Student: The target is a DUF2294 domain-containing protein from Eubacteriales: MQIGEFKQEIIRVNNKVNIEVFGQGLKSQRVEIFQDKILIIAHNNRVKMLSMVERTDNITSKIMDIALIMEFKDRFITAMEEHLGIKVLTHLKDYDPKSEISASVSILEKPVEELLPTIIVKK

The starting nanobody, numbered sequentially, is: QVQLQESGGGLEQAGDSLRLSCAASGLTRRTIEAGWFRQAPGKEREFVAYILGNDILTYYTNSVKGRFTISRDNAKNTVYLQMNSLKPEDTAVYYCAREGEEDDDGDGPQEVYWGQGTQVTVSS

Computed backbone of the complex, before any changes:
């Protein structure tokens, strides 16, 4: 698999997980690869009701944002293994509701260059 | 088209219990969020209770913790708010809210759907 194809598969997996967790697709994504790390910067529209919760209960809205991130992390790690056969050691993710930008770093077992020859896209 | 119908409001005494229901009609493929909000006269609409995403995580505003319980019956597409130990400060119009998509594609923007509201009045 070439690096460009691999980035496209990451975009598909990330978007699928976002739909499962947030009920909607990402507005945009950018994937950068640095050896054994995958960086993703994305625009994810905030769950609109959380903005309404925030107006009267700011702490609860933050806890709910964190709970969505924790669910996302677990599902993303599973999806990368199921769809690409890639073991993700950890997925570090944060989300800024004001800018609606998410950022994540996935830590892999090996540099991506060593994984590319062995990747088989699972259906 | 998604429509939400609240029911179960009324006039109660302090200490009483009341159960609100919110039945959805019309199908939304990705309506996974459900919550209750309330608005007292002269105040902004405030968060009361919420079910997040995957059905098991519930959140409450501090003033109702331990007294109110949100639940969902997926077979009936209905969300409930059990309100125990009612207080005069619980007097408000209660709104059911769901967030989801209007179309079937799964790529559309999330929209918030509101019920018409049901009045809860608690006298001392």
């Amino acid at each position: 698999m070439q690096i460009g194809e691999f980035k496209q598969e990451i975009i598909r997996v990330n978007n699928k997980v976002n739909i499962e967790v947030f009920g909607q697709g990402l507005k945009s994504q950018r994937v950068e690869i640095f050896q054994d790390k995958i960086l993703i910067i994305a625009h994810n529209n905030r769950v609109k009701m959380l903005s309404m919760v925030e107006r009267t209960d700011n702490i609860t809205s933050k806890i709910m944002d964190i709970a969505l991130i924790m669910e996302f992390k677990d599902r993303f790690i599973t999806a990368m293994e199921e769809h690409l056969g890639i073991k993700v050691l950890t997925h570090l993710k944060d989300y800024d509701p004001k800018s609606e930008i998410s950022a994540s770093v996935s830590i892999l077992e090996k540099p991506v260059e060593e994984l590319l020859p062995t990747i088989i896209v699972k259906k | 088209q998604v429509q939400l119908q609240e029911s179960g409001g009324g006039l109660e005494q302090a200490g009483d219990s009341l159960r609100l229901s919110c039945a959805a009609s019309g199908l939304t493929r990705r309506t996974i969020e459900a919550g209750w909000f309330r608005q007292a006269p002269g105040k902004e609409r405030e968060f009361v209770a919420y079910i997040l995403g995957n059905d098991i995580l519930t959140y409450y505003t501090n003033s109702v913790k331990g007294r109110f319980t949100i639940s969902r019956d997926n077979a009936k597409n209905t969300v409930y708010l059990q309100m125990n130990s009612l207080k005069p400060e619980d007097t408000a119009v209660y709104y059911c809210a769901r967030e989801g998509e209007e179309d079937d594609d799964g790529d559309g923007p999330q929209e918030v759907y509101w019920g018409q509201g049901t009045q809860v009045t608690v006298s001392s």

All structures and binding effects here are computed predictions, not measurements.

What does R98I+V112A do?

Tutor: It is predicted to be damaging. In CDR3, Arg98 only grazes target Met49, while Val112 packs against target Lys48 and Met49. Alanine may leave a gap there, but the mutant has no reliable pose to check. The starting design remains the template.

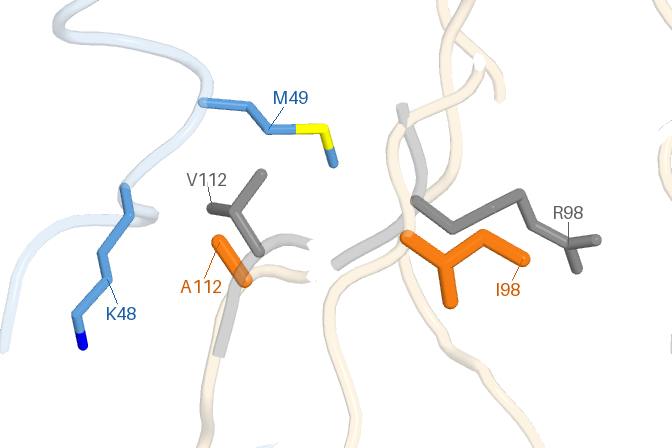
V112A and R98I near target Lys48 and Met49, with old side chains gray, new ones orange and target residues blue. Only one of the repeated predictions is pictured each time, with dashes for its possible hydrogen bonds; the text goes by what most predictions agree on, which may be fewer bonds.

Student: How about I32N+L57V?

Tutor: Predicted affinity is about unchanged. Asn32 in CDR1 meets target Gly23, where isoleucine only brushed Glu20 and Val21. Position 57 in CDR2 stays peripheral. Gains elsewhere may offset losses, such as binder Phe47's backbone hydrogen bond to target Thr56. The template stays.

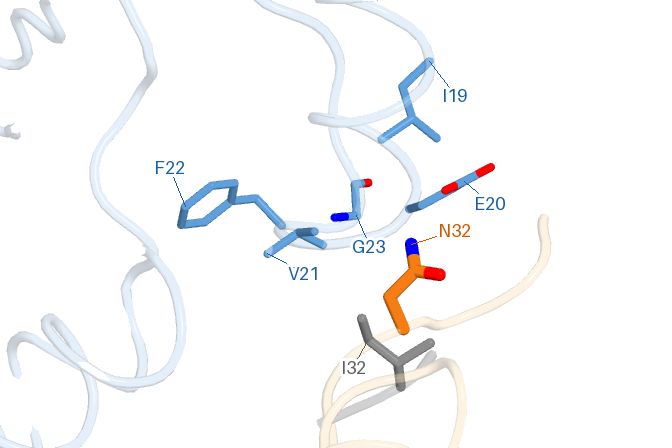
I32N beside target residues Ile19 to Gly23.

Student: And L57I+V112L?

Tutor: This design is predicted to bind more tightly and becomes the template. Ile57 packs against target Glu71, whereas leucine hardly reached Ala67. Leu112 keeps valine's contacts with target Lys48 and Met49, and its extra bulk may fit those long side chains better. Either mutation could be responsible.

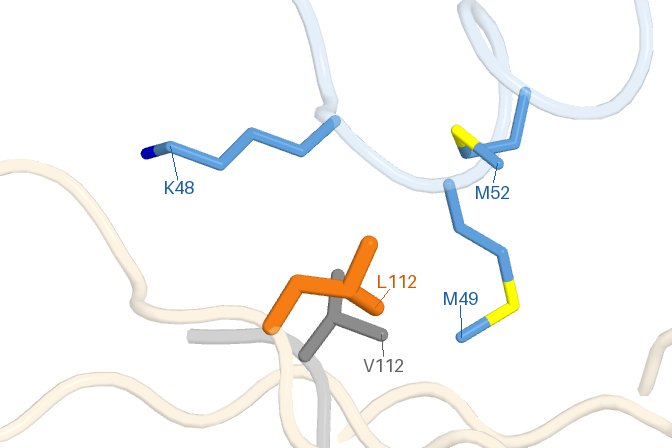
V112L with target Lys48, Met49 and Met52.

Student: What happens with T31N+Y50K?

Tutor: Predicted affinity is far lower, so the template stands. Thr31 in CDR1 merely skims target Gly23, but Tyr50 in CDR2 lies against target Met49 and Met64. A charge probably suits that greasy surface poorly, though no dependable pose emerges to show it.

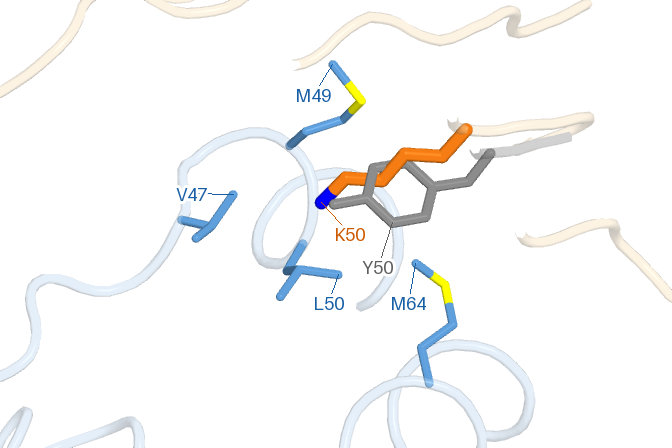
Y50K with target Val47, Met49, Leu50 and Met64.

Student: What about L52M+E101D+Q110L?

Tutor: They are predicted to be tolerated, without displacing the template. In CDR2, Met52 keeps leucine's contact with target Leu68 but loses Val21. In CDR3, neither acid at 101 finds a steady partner. Leu110 gives up glutamine's hydrogen bond to target Gly23 yet keeps the backbone bond to Lys48, which needs no particular side chain.

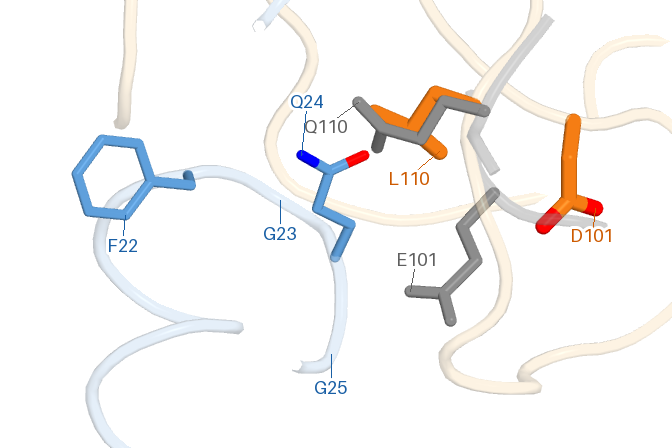
Q110L and E101D near target Phe22 to Gly25.

Student: How does Y50E+Y59D+E101N fare?

Tutor: It is expected to hurt and is dropped. Glu50 still touches target Met49 and Met64, while Asp59, also in CDR2, keeps Met64 and trades Ala67 for Thr60. Replacing aromatic rings with acids on this largely nonpolar surface probably carries a cost for shedding water. Position 101 still has no steady contact.

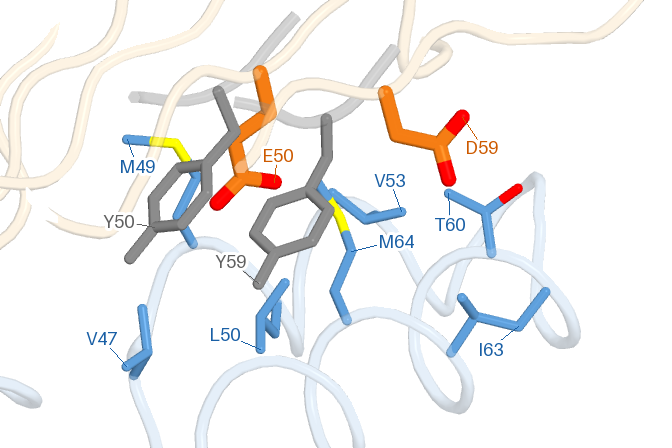
Y50E and Y59D with target Met49, Thr60, Met64 and neighbors.

Student: And R98N+D107E?

Tutor: Weaker binding is predicted, so the template is unchanged. Asn98 grazes target Met49 as arginine did, and neither acid at CDR3 position 107 holds a contact. The contacts don't explain the loss, though Arg98 might support the loop's shape.

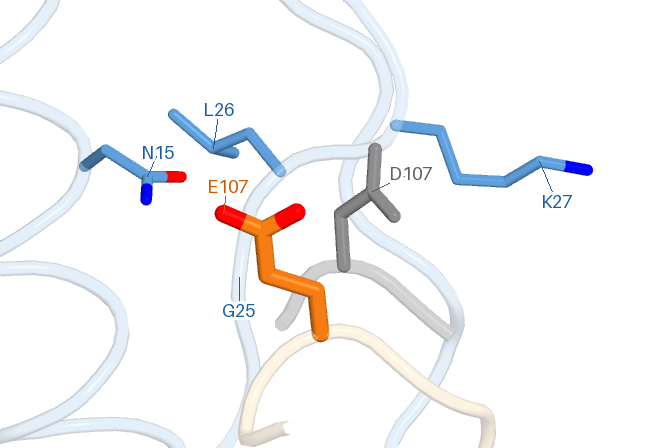
D107E near target Asn15, Gly25, Leu26 and Lys27.

Student: What comes of A34W+E101L+Q110S?

Tutor: Predicted affinity hardly moves, and the template stays. Despite its size, Trp34 in CDR1 only brushes target Met49, as alanine did. Leu101 just reaches target Gly23. Ser110 keeps the backbone bond to target Lys48 and bonds to Gln24 instead of Gly23, perhaps an even exchange.

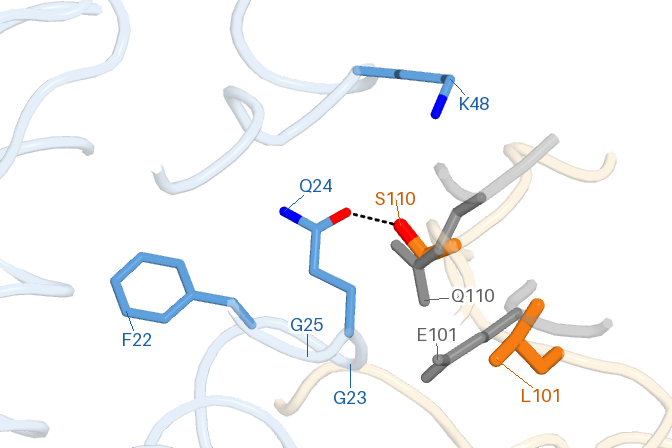
Q110S and E101L with target Phe22 to Gly25 and Lys48.

Student: What about E99S+Q110D?

Tutor: This pair is predicted to be damaging and is set aside. Glu99 in CDR3 packs against target Val47 and Lys48 and hydrogen-bonds to the backbone of Lys48 and Met49. The shorter serine loses all of that. Asp110 also loses glutamine's hydrogen bonds and the pose shifts, so either mutation may contribute.

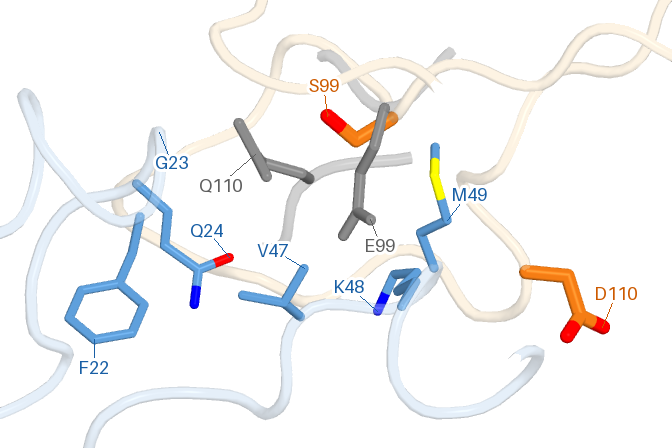
E99S and Q110D with target Phe22 to Gln24 and Val47 to Met49.

Student: And E101Y+G106E+Q110T?

Tutor: Predicted affinity is higher, making this the template. Tyr101 lightly touches target Gly23 to Gly25, where glutamate had no steady contact. Thr110 keeps the backbone bond to target Lys48 and forms one to Gln24, replacing the bond to Gly23. CDR3 position 106 stays unengaged. A better fit along this target loop is plausible, but no mutation can be singled out.

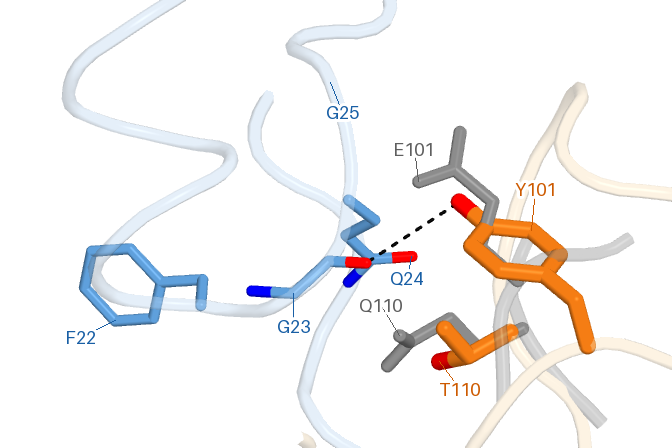
Q110T and E101Y beside target Phe22 to Gly25.

Student: How does A34G+E99S+P109E do?

Tutor: It is predicted to bind more weakly and is not kept. Gly34, like alanine, only skims target Met49. Glu109 in CDR3 hydrogen-bonds to target Asn45, where proline packed, but that apparently cannot make up for Ser99 losing the bonds to the target backbone.

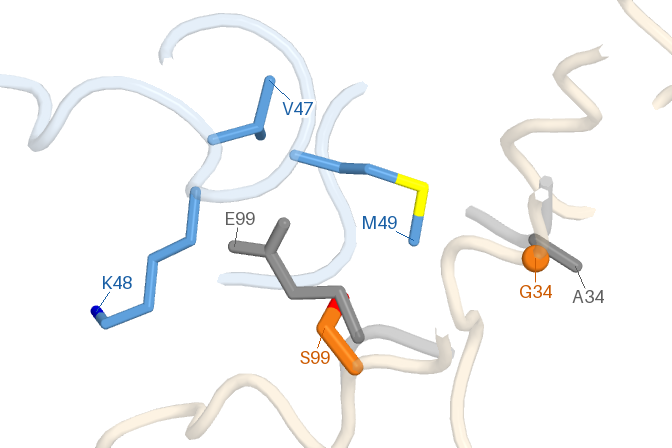
E99S and A34G with target Val47, Lys48 and Met49.

Student: What does E33N+I56R do?

Tutor: It is predicted to be advantageous and becomes the template. In CDR1, Asn33 packs against target Met49, whereas glutamate lay against Val47. Removing a charge beside these nonpolar residues may help. Arg56 in CDR2 loses isoleucine's faint contacts with target Glu71 and Arg75. Elsewhere, binder Phe37, Phe47 and Leu52 gain contacts with target Thr56, Met64 and Phe22, respectively, though other contacts lapse.

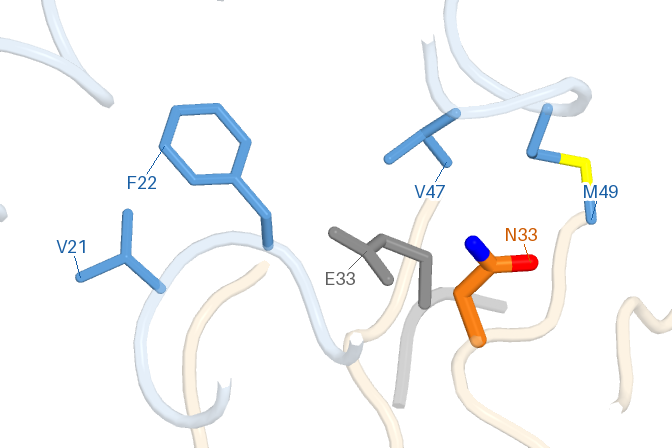
E33N with target Val21, Phe22, Val47 and Met49.

Student: And E99S+G108N+T110S?

Tutor: Much weaker binding is predicted, and the template holds. Ser99 loses its hydrogen bonds, and Ser110 lacks threonine's backbone bond to target Lys48. Serine at 110 kept that bond when Glu99 was present, suggesting that Glu99 helps seat the loop. CDR3 position 108 has no steady contact before or after.

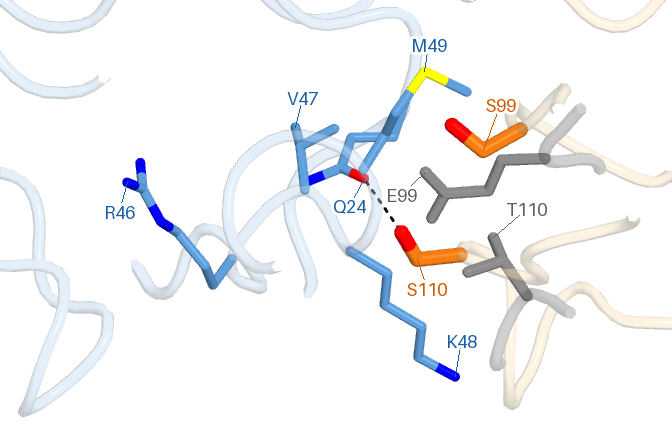
E99S and T110S with target Gln24 and Arg46 to Met49.

Student: What about G53A+E99S+G108N?

Tutor: It is expected to hurt badly and is discarded. Positions 53, in CDR2, and 108 stay unengaged, while Ser99 retains only a glancing contact with target Met49. The pose shifts, and binder Ile32 and Asn33 lose their packing on target Gly23 and Met49.

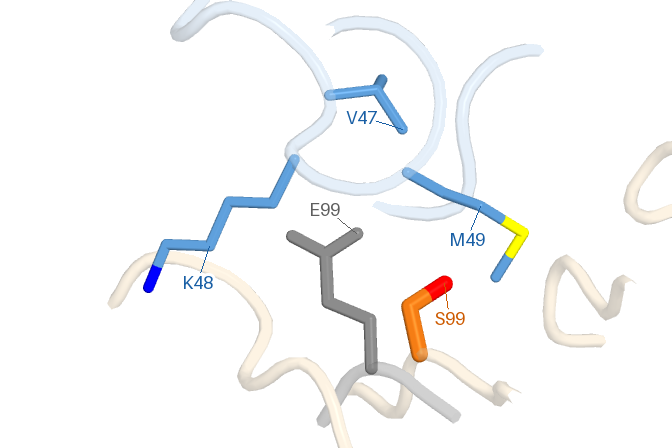
E99S with target Val47, Lys48 and Met49.

Student: How does G35R+Y59L+Y101F fare?

Tutor: It is predicted to be severely damaging, so the template stays. Gly35 in CDR1 sits near target Met49, perhaps leaving no room for arginine. Leucine removes the Tyr59 ring from target Met64, Ala67 and Leu68. Phenylalanine lacks the hydroxyl with which Tyr101, in this template, can bond to target Gly25's backbone. Without a reliable pose, these explanations remain guesses.

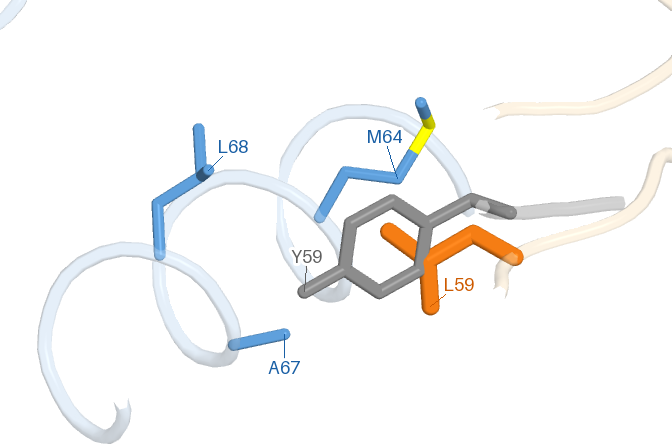
Y59L with target Met64, Ala67 and Leu68.

Student: And E99S+G108N alone?

Tutor: Predicted affinity is much lower, and the template is retained. Ser99 again loses the bonds to target Lys48 and Met49, the likeliest cause. Asn108 has no steady contact, although replacing a flexible glycine could also strain CDR3.

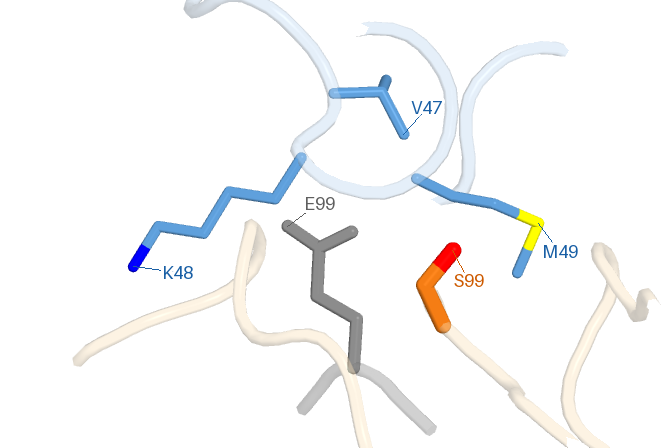
E99S beside target Val47 to Met49.

Student: What happens with N54S+P109E?

Tutor: This design is predicted to bind more weakly. Neither residue at CDR2 position 54 engages steadily, and Glu109 only brushes target Asn45, where proline now has no steady contact. The cost may be indirect, since binder Asn33, Phe37 and Leu52 lose packing. The template stays.

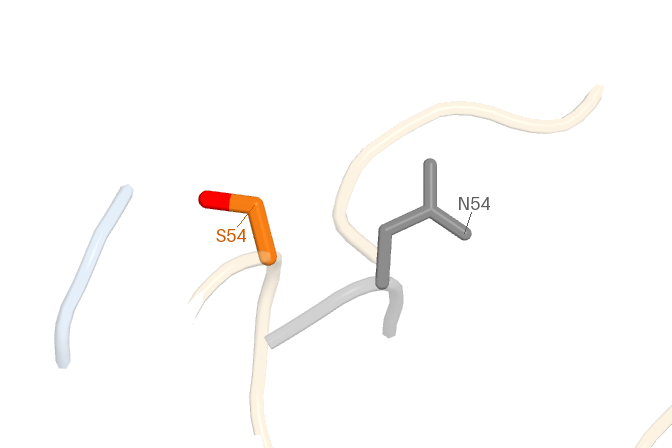
N54S, with no target residue close enough to be drawn.

Student: Which design is best overall?

Tutor: The template carrying E33N+I56R+L57I+E101Y+G106E+Q110T+V112L. It is predicted to bind far more tightly than the start, with moderate confidence in its interface: QVQLQESGGGLEQAGDSLRLSCAASGLTRRTINAGWFRQAPGKEREFVAYILGNDRITYYTNSVKGRFTISRDNAKNTVYLQMNSLKPEDTAVYYCAREGYEDDDEDGPTELYWGQGTQVTVSS

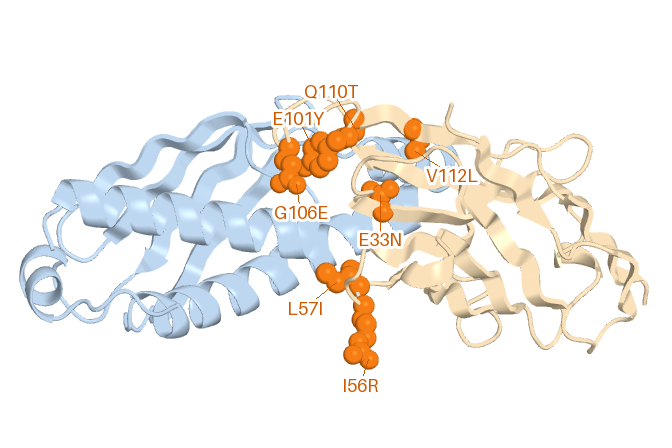
The final complex, target pale blue and binder pale orange, with mutated side chains as orange spheres.

Student: What does this target want from a binder?

Tutor: The predictions favor aromatic and nonpolar side chains over its methionine-rich helical surface. Binder Tyr50 and Tyr59 cover target Met49, Met64 and Leu68, and Leu112 also meets Met49. Framework Phe37, Phe47 and Trp114, never varied here, cover target Met52, Val53 and Thr60.

Beside that surface, they favor hydrogen bonds to the target's backbone: Glu99 to Lys48 and Met49, Tyr101 to Gly25, and the backbone at 110 to Lys48. Position 110 accepts several uncharged side chains, and neutral Asn33 appears to suit target Met49.

The predictions argue against shortening Glu99, putting charges at 50 or 59, and replacing Arg98. Since every design combines mutations, each of these single-position preferences is an inference.